Student: A lone tryptophan lies among tyrosines and lysines at this site on the Arm DNA-binding domain-containing protein from Vibrio metschnikovii.

The target sequence is: MIMSTLLTVQEIQKQKLREYDYYIWDSTRTRGTGRLGCKISRSGSKIFYFKYFFKGKVRFLKVGRFESMTLAEARASSD

The starting minibinder, of 83 residues, is: SASPREILRRFLRVAAGFRRPLAAALRNSPRFRRLVRRLIRIIRNGEEITEEQQQALVNAAPSPTIREFAETAVFNVAAAQQD

Predicted complex (target, then binder):
């Protein structure tokens, strides 16, 4: 399973670039509320995303850039 | 939102990152191969991938490495469909 871990600033900062975009998702999960994560792009950009399910489809909500907000702000924005 | 061609390119980029183990899985796991082909068809047809389709591919992965491929690929596809 891809990176289901406690999402911390340190965990995000240690991520290595890959030849494809990838995501790390917070290990904490509550039914029906979705999950915060961080997209690590090939170019090195890091963007917080909130993943949730709506009508049987996964939805991604862009929350903000890692450099522009705190993890606490990202969690609050995704509630 | 990205075009079907752009979405397929992103999928294939993920696949290239898993090249050797993915090739083996496609040769040796008929159910996984069928589900990968289905995903490619969904992308080419411009259809939005469903949660059930995502889970089926992930569940059919024959190894932890291929499970990582499957999860990465479906998230790239789903996110690109919403860009």
């Amino acid at each position: 399973m891809i990176m289901s871990t406690l999402l911390t600033v340190q965990e995000i900062q240690k991520q290595k670039l890959r030849e494809y975009d990838y995501y790390i998702w917070d290990s904490t999960r509550t039914r029906g509320t979705g999950r915060l994560g961080c997209k690590i792009s090939r170019s090195g950009s890091k963007i917080f995303y909130f993943k949730y399910f709506f009508k049987g489809k996964v939805r991604f909500l862009k929350v903000g850039r890692f450099e522009s907000m705190t993890l606490a702000e990202a969690r609050a924005s995704s509630d | 939102s990205a075009s079907p061609r752009e979405i397929l390119r992103r999928f294939l980029r993920v696949a290239a990152g898993f090249r050797r183990p993915l090739a083996a899985a496609l040769r040796n796991s008929p159910r996984f191969r069928r589900l990968v082909r289905r995903l490619i068809r969904i992308i080419r047809n411009g259809e939005e991938i469903t949660e059930e389709q995502q889970q089926a591919l992930v569940n059919a992965a024959p190894s932890p490495t291929i499970r990582e491929f499957a999860e990465t690929a479906v998230f790239n596809v789903a996110a690109a469909q919403q860009d």

How are edits to the binder judged?

Tutor: All structures and binding outcomes here are computed predictions, not laboratory measurements. Each mutant is compared with the parent sequence, the best design so far, and its edits are kept only if it does better.

Student: What happens with Phe18 to Trp and Thr50 to Glu?

Tutor: The pair is predicted to be strongly deleterious. In the parent sequence, Phe18 in helix 1 rests against target Tyr20, and loop residue Thr50 against target Lys57. The mutant has no reliable modelled placement, so its contacts cannot explain the loss.

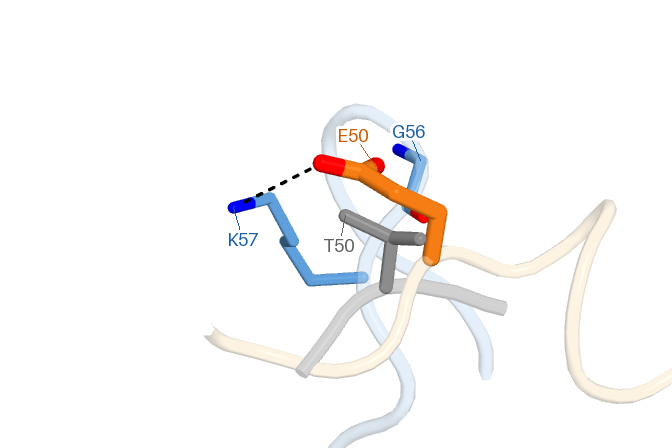
Thr50 to Glu beside target Gly56 and Lys57, with the old side chain gray, the new one orange and target residues blue. The close-ups each come from a single predicted structure, whose polar contacts are dashed; the discussion ignores those that don't recur across predictions.

Student: And Gln54 to Tyr with Ala79 to Glu?

Tutor: This is expected to enhance affinity, and both edits stay. Ala79 in helix 4 touches only target Phe60. Glutamate keeps that contact, hydrogen-bonds to target Tyr23 and Tyr49, and forms a salt bridge with target Lys39, plausibly satisfying polar groups that alanine cannot. In helix 3, position 54 shifts from target Val58 to Phe53 and may also contribute.

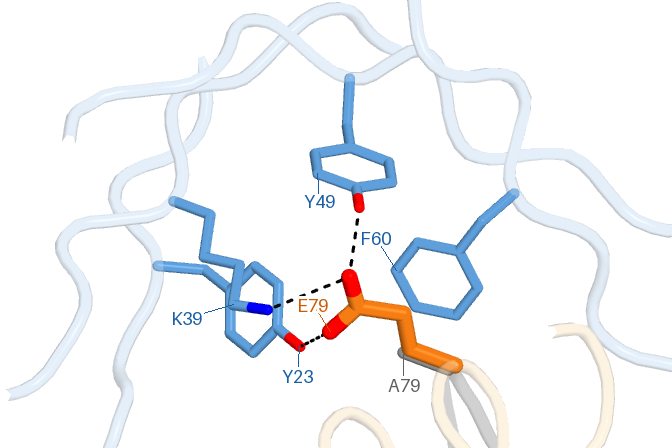
Ala79 to Glu with target Tyr23, Lys39, Tyr49 and Phe60.

Student: What about Glu48 to Arg, Ile49 to Thr and Glu51 to Val?

Tutor: Together they are predicted to be beneficial and are carried forward. Val51 in helix 3 retains the backbone hydrogen bond to target Gly56 and adds packing against target Lys57, which Thr49 only grazes. However, Arg48 replaces a salt bridge to target Arg59 with a like-charge encounter, so the contacts do not clearly explain the gain.

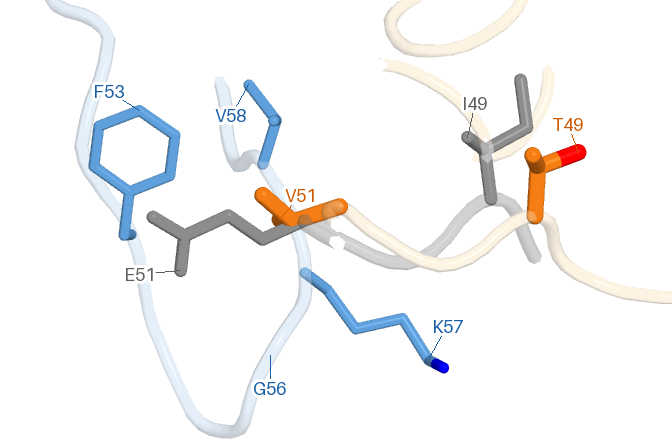
Glu51 to Val and Ile49 to Thr with target Phe53, Gly56, Lys57 and Val58.

Student: How does Phe75 to Asp fare?

Tutor: It is expected to enhance affinity greatly and joins the parent sequence. The phenylalanine in helix 4 lies against target Tyr23, Trp25, Lys51 and Phe60. Aspartate still touches Tyr23 and Phe60, but accepts a hydrogen bond from Trp25 and pairs with the charge of Lys51. Binder Tyr54 also gains a hydrogen bond to that lysine. Although aromatic, this patch apparently rewards a partner for its nitrogen donors.

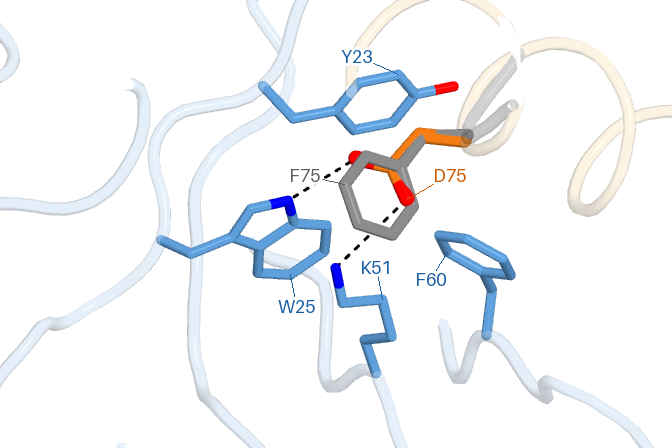
Phe75 to Asp with target Tyr23, Trp25, Lys51 and Phe60.

Student: And Arg13 to Asn with Glu79 to Arg?

Tutor: That mutant is predicted to be strongly deleterious. Arg13 in helix 1 lies along target Glu19, Tyr20 and Arg42, a surface that asparagine hardly reaches. Arg79 loses the bonds to target Lys39 and Tyr23. Either loss could matter.

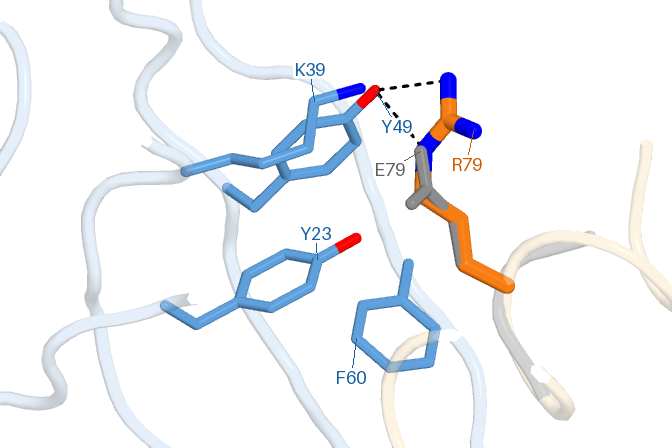
Glu79 to Arg with target Tyr23, Lys39, Tyr49 and Phe60.

Student: What of Phe18 to Gln with Glu79 to Tyr?

Tutor: Affinity is expected to fall sharply. No dependable complex emerges, though the edits remove both a ring that meets target Tyr20 and the charge that pairs with target Lys39.

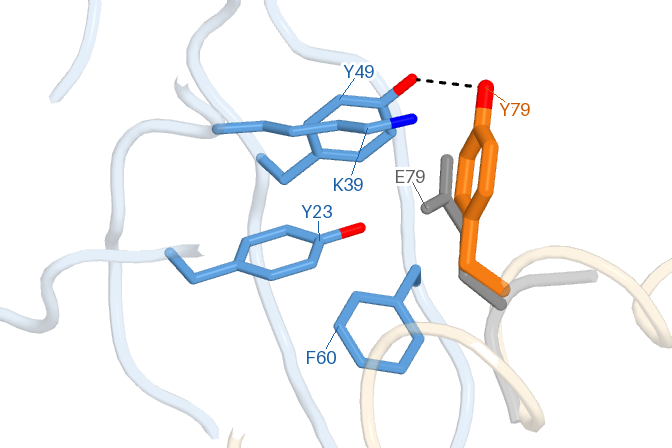
Glu79 to Tyr with target Tyr23, Lys39, Tyr49 and Phe60.

Student: How about Arg10 to Lys with Glu71 to Gln?

Tutor: These are predicted to be highly deleterious. In the parent sequence, Arg10 in helix 1 forms a salt bridge with target Asp21 and a hydrogen bond with target Tyr23, while Glu71 only brushes target Met3. Lysine may fail to bridge both partners as arginine's broad tip does, but the mutant's placement is too uncertain to tell.

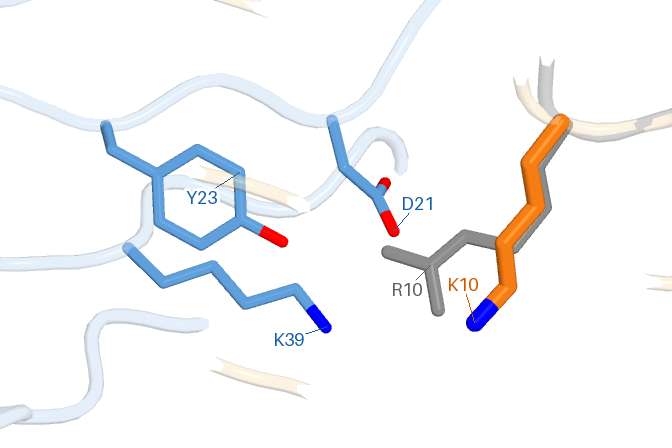
Arg10 to Lys, overlaid on the parent's pose, with target Asp21, Tyr23 and Lys39.

Student: What do Arg48 to Glu and Gln82 to Thr do?

Tutor: They are predicted to be beneficial, and both are kept. Restoring glutamate to this loop gives salt bridges with target Lys57 and Arg59, in place of likely repulsion. Thr82, like glutamine, contacts target Phe60 and hydrogen-bonds to its backbone. Charge matching is a plausible cause, though neither edit is tested alone.

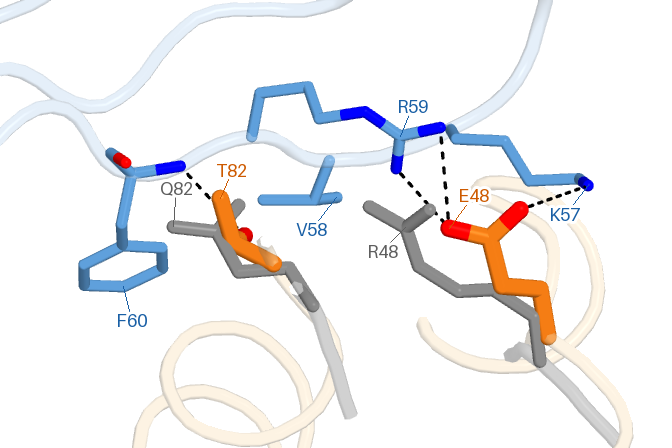
Gln82 to Thr and Arg48 to Glu with target Lys57, Val58, Arg59 and Phe60.

Student: And Asn76 to Tyr?

Tutor: This is expected to reduce affinity greatly. Asn76 in helix 4 hydrogen-bonds to the backbone of target Asp21, whereas tyrosine merely leans on that residue. Binder Arg10 also loses its bond to target Tyr23, suggesting that the ring disturbs neighboring polar contacts.

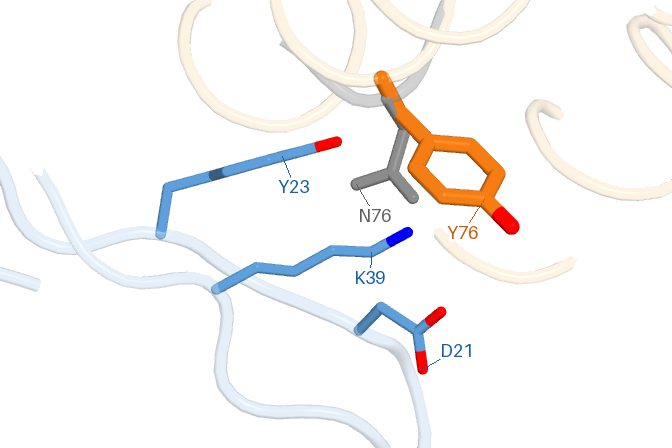
Asn76 to Tyr with target Asp21, Tyr23 and Lys39.

Student: What about Glu68 to Pro with Asp75 to Glu?

Tutor: The combination is predicted to be deleterious. Glu75 keeps aspartate's partners, but Pro68 gives up a salt bridge to target Arg18 and could strain helix 4. That points toward the proline without clearing the longer acid.

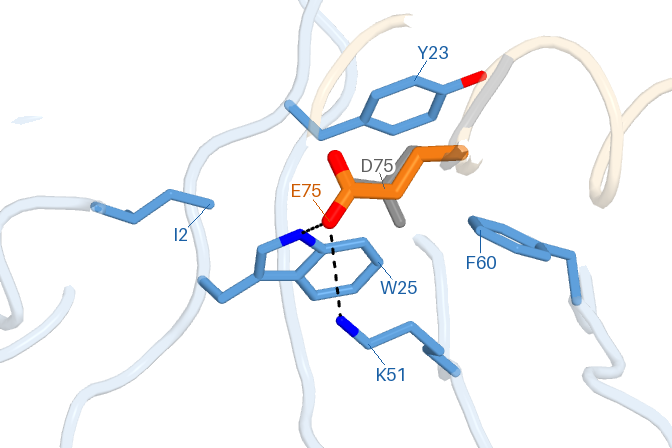
Asp75 to Glu with target Ile2, Tyr23, Trp25, Lys51 and Phe60.

Student: And Arg10 to Ser with Arg13 to Lys?

Tutor: Reduced affinity is expected. Serine loses the links to target Asp21 and Tyr23, while Lys13 leaves target Glu19 and Tyr20 yet stays near the target's positive Arg42. Arginine's reach may matter at both positions.

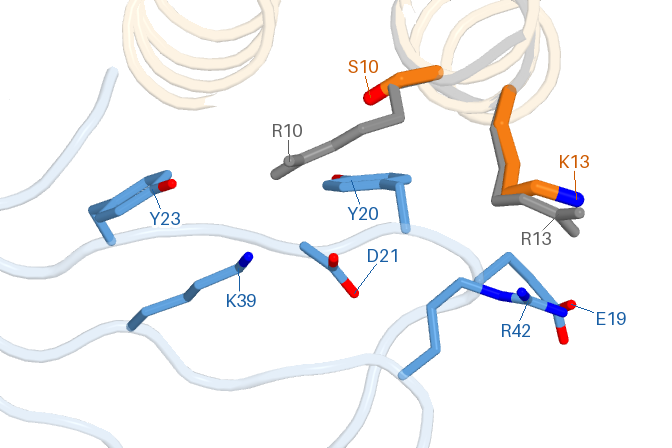
Arg13 to Lys and Arg10 to Ser with target Glu19, Tyr20, Asp21, Tyr23, Lys39 and Arg42.

Student: How do Arg10 to Asp, Pro64 to Ile and Asp75 to Tyr fare?

Tutor: They are predicted to be strongly deleterious. Asp10 has no stable partner, and Tyr75 hydrogen-bonds to target Lys51 but forfeits the salt bridge and the bond to target Trp25. Ile64 gains packing and a backbone hydrogen bond with target Met1, apparently too little to compensate.

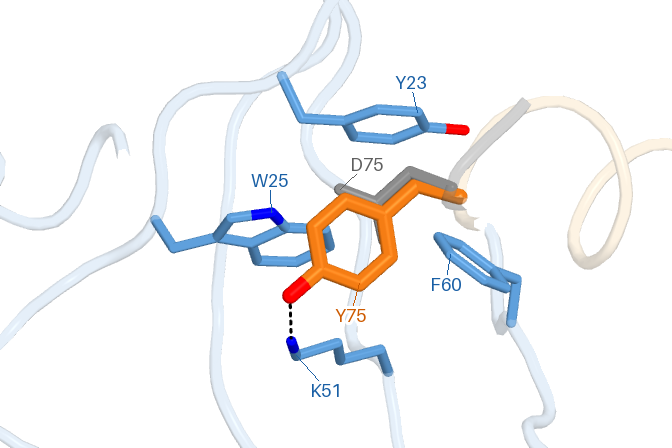
Asp75 to Tyr with target Tyr23, Trp25, Lys51 and Phe60.

Student: What of Val14 to Trp with Thr82 to Ile?

Tutor: A large drop in affinity is expected. In the parent sequence, Val14 meets target Tyr20 and Thr82 bonds to the backbone of target Phe60. Tryptophan might crowd the interface, but without a trustworthy bound arrangement that is conjecture.

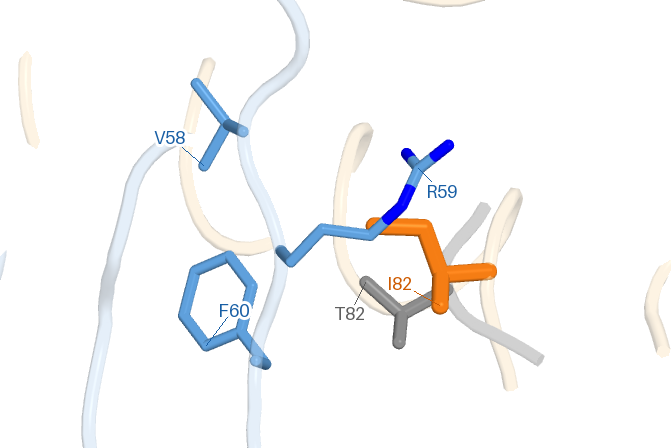
Thr82 to Ile with target Val58, Arg59 and Phe60.

Student: And Tyr54 to His with Glu79 to Asp?

Tutor: This mutant is predicted to be highly deleterious. His54 loses contact with target Val58. Asp79 still bonds to target Tyr23 and Lys39 but no longer reaches target Tyr49 or Phe60, so length may count alongside charge.

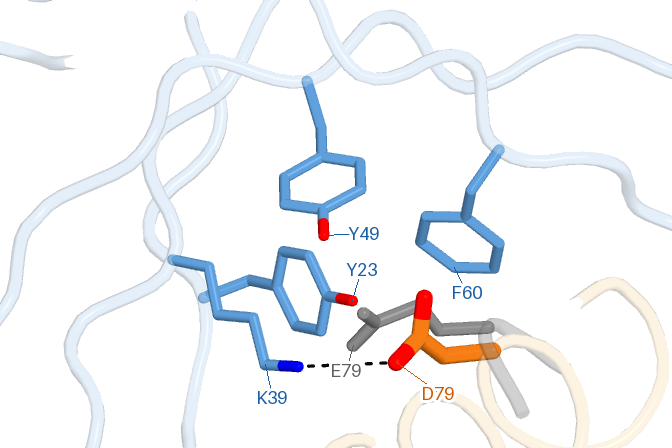
Glu79 to Asp with target Tyr23, Lys39, Tyr49 and Phe60.

Student: What happens with Val51 to Arg, Thr72 to Ile and Asn76 to Gln?

Tutor: They are expected to reduce affinity. Arg51 keeps its backbone bond but loses packing against target Gly56 and Lys57, while Ile72 preserves contact with target Tyr20 and Tyr22. Gln76 bonds to target Tyr23 instead of Asp21, perhaps displacing binder Arg10, which loses its bonds to both.

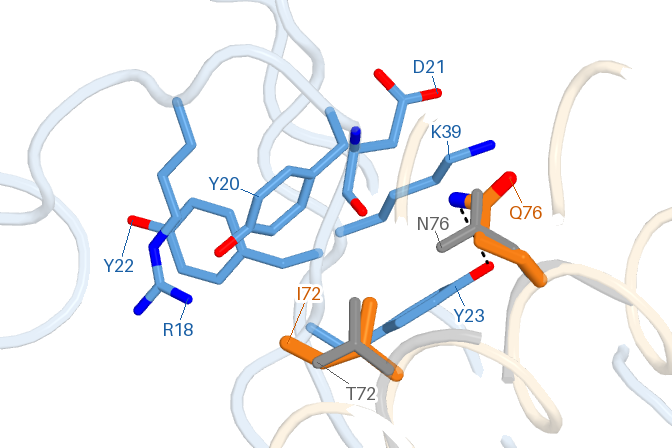
Thr72 to Ile and Asn76 to Gln with target Arg18, Tyr20, Asp21, Tyr22, Tyr23 and Lys39.

Student: How about Thr49 to Gly with Glu71 to Val?

Tutor: The pair is predicted to be neutral, so the parent sequence stands. Position 49 skims target Lys57 either way. Val71 settles against target Met1 and Ile2, at a chain end that glutamate scarcely contacts, with no evident net benefit.

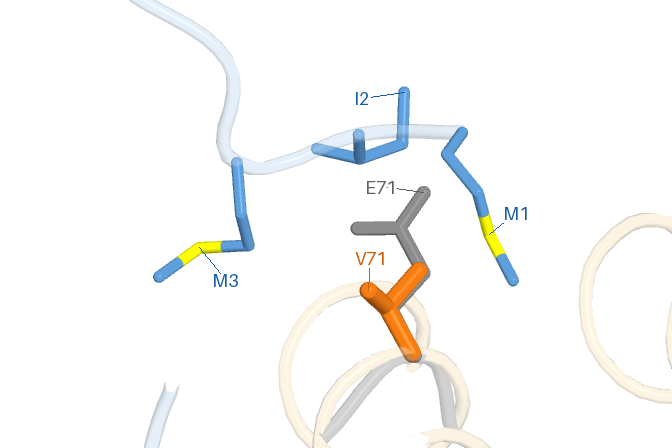
Glu71 to Val with target Met1, Ile2 and Met3.

Student: And Phe18 to Val with Glu79 to Lys?

Tutor: That is predicted to be deleterious. The smaller Val18 loses target Tyr20. Lys79 still lies against target Tyr49 and Phe60 but lacks glutamate's hydrogen bonds and salt bridge, and binder Arg10 loses its bonds too. A positive charge probably suits the surroundings of target Lys39 poorly.

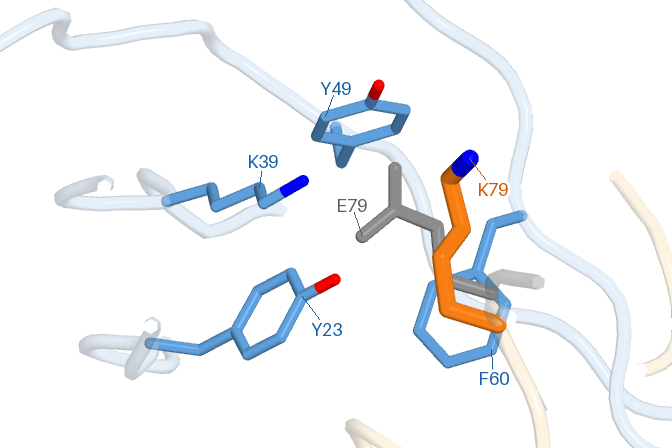
Glu79 to Lys with target Tyr23, Lys39, Tyr49 and Phe60.

Student: What about Arg13 to Tyr, Glu48 to Ser and Glu79 to Pro?

Tutor: These are expected to reduce affinity severely. They remove the acids that pair with target Lys39, Lys57 and Arg59, replace the arginine lying on target Tyr20, and put proline into helix 4. The binder cannot be placed reliably, so the cause is unresolved.

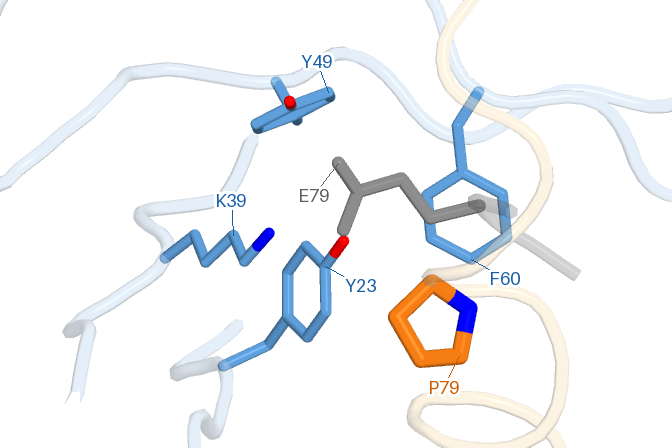
Glu79 to Pro with target Tyr23, Lys39, Tyr49 and Phe60.

Student: Which design comes out best?

Tutor: The parent sequence formed by Arg48 to Glu and Gln82 to Thr, which is predicted to bind far better than the start. Its net edits are Ile49 to Thr, Glu51 to Val, Gln54 to Tyr, Phe75 to Asp, Ala79 to Glu and Gln82 to Thr.

Its sequence is: SASPREILRRFLRVAAGFRRPLAAALRNSPRFRRLVRRLIRIIRNGEETTVEQYQALVNAAPSPTIREFAETAVDNVAEAQTD

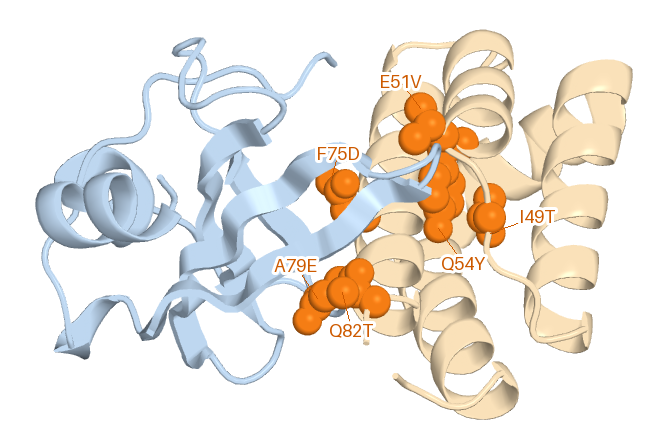
The whole final complex, with the target pale blue, the binder pale orange and side chains that differ from the start as orange spheres.

Student: So what does this target want from a binder?

Tutor: The predictions favor acids on helix 4 facing the target's aromatic residues and lysines: Asp75 for target Trp25 and Lys51, and the longer Glu79 for target Tyr23, Lys39 and Tyr49. Between them, they favor a compact Asn76 bonded to the backbone of target Asp21. Only positions 75 and 76 are tested alone, so the rest is less certain.

On helix 1, they favor arginines at 10 and 13, with hydrophobic Val14 and Phe18 against target Tyr20. Elsewhere, binder Glu48 and Glu68 meet positive target residues, while Val51, Tyr54 and Thr82 supply packing or backbone bonds. They argue against bulky rings at 14, 75 and 76, a positive or shortened side chain at 79, and new prolines in helix 4. Even edits that preserve charge deserve caution where one side chain reaches several partners.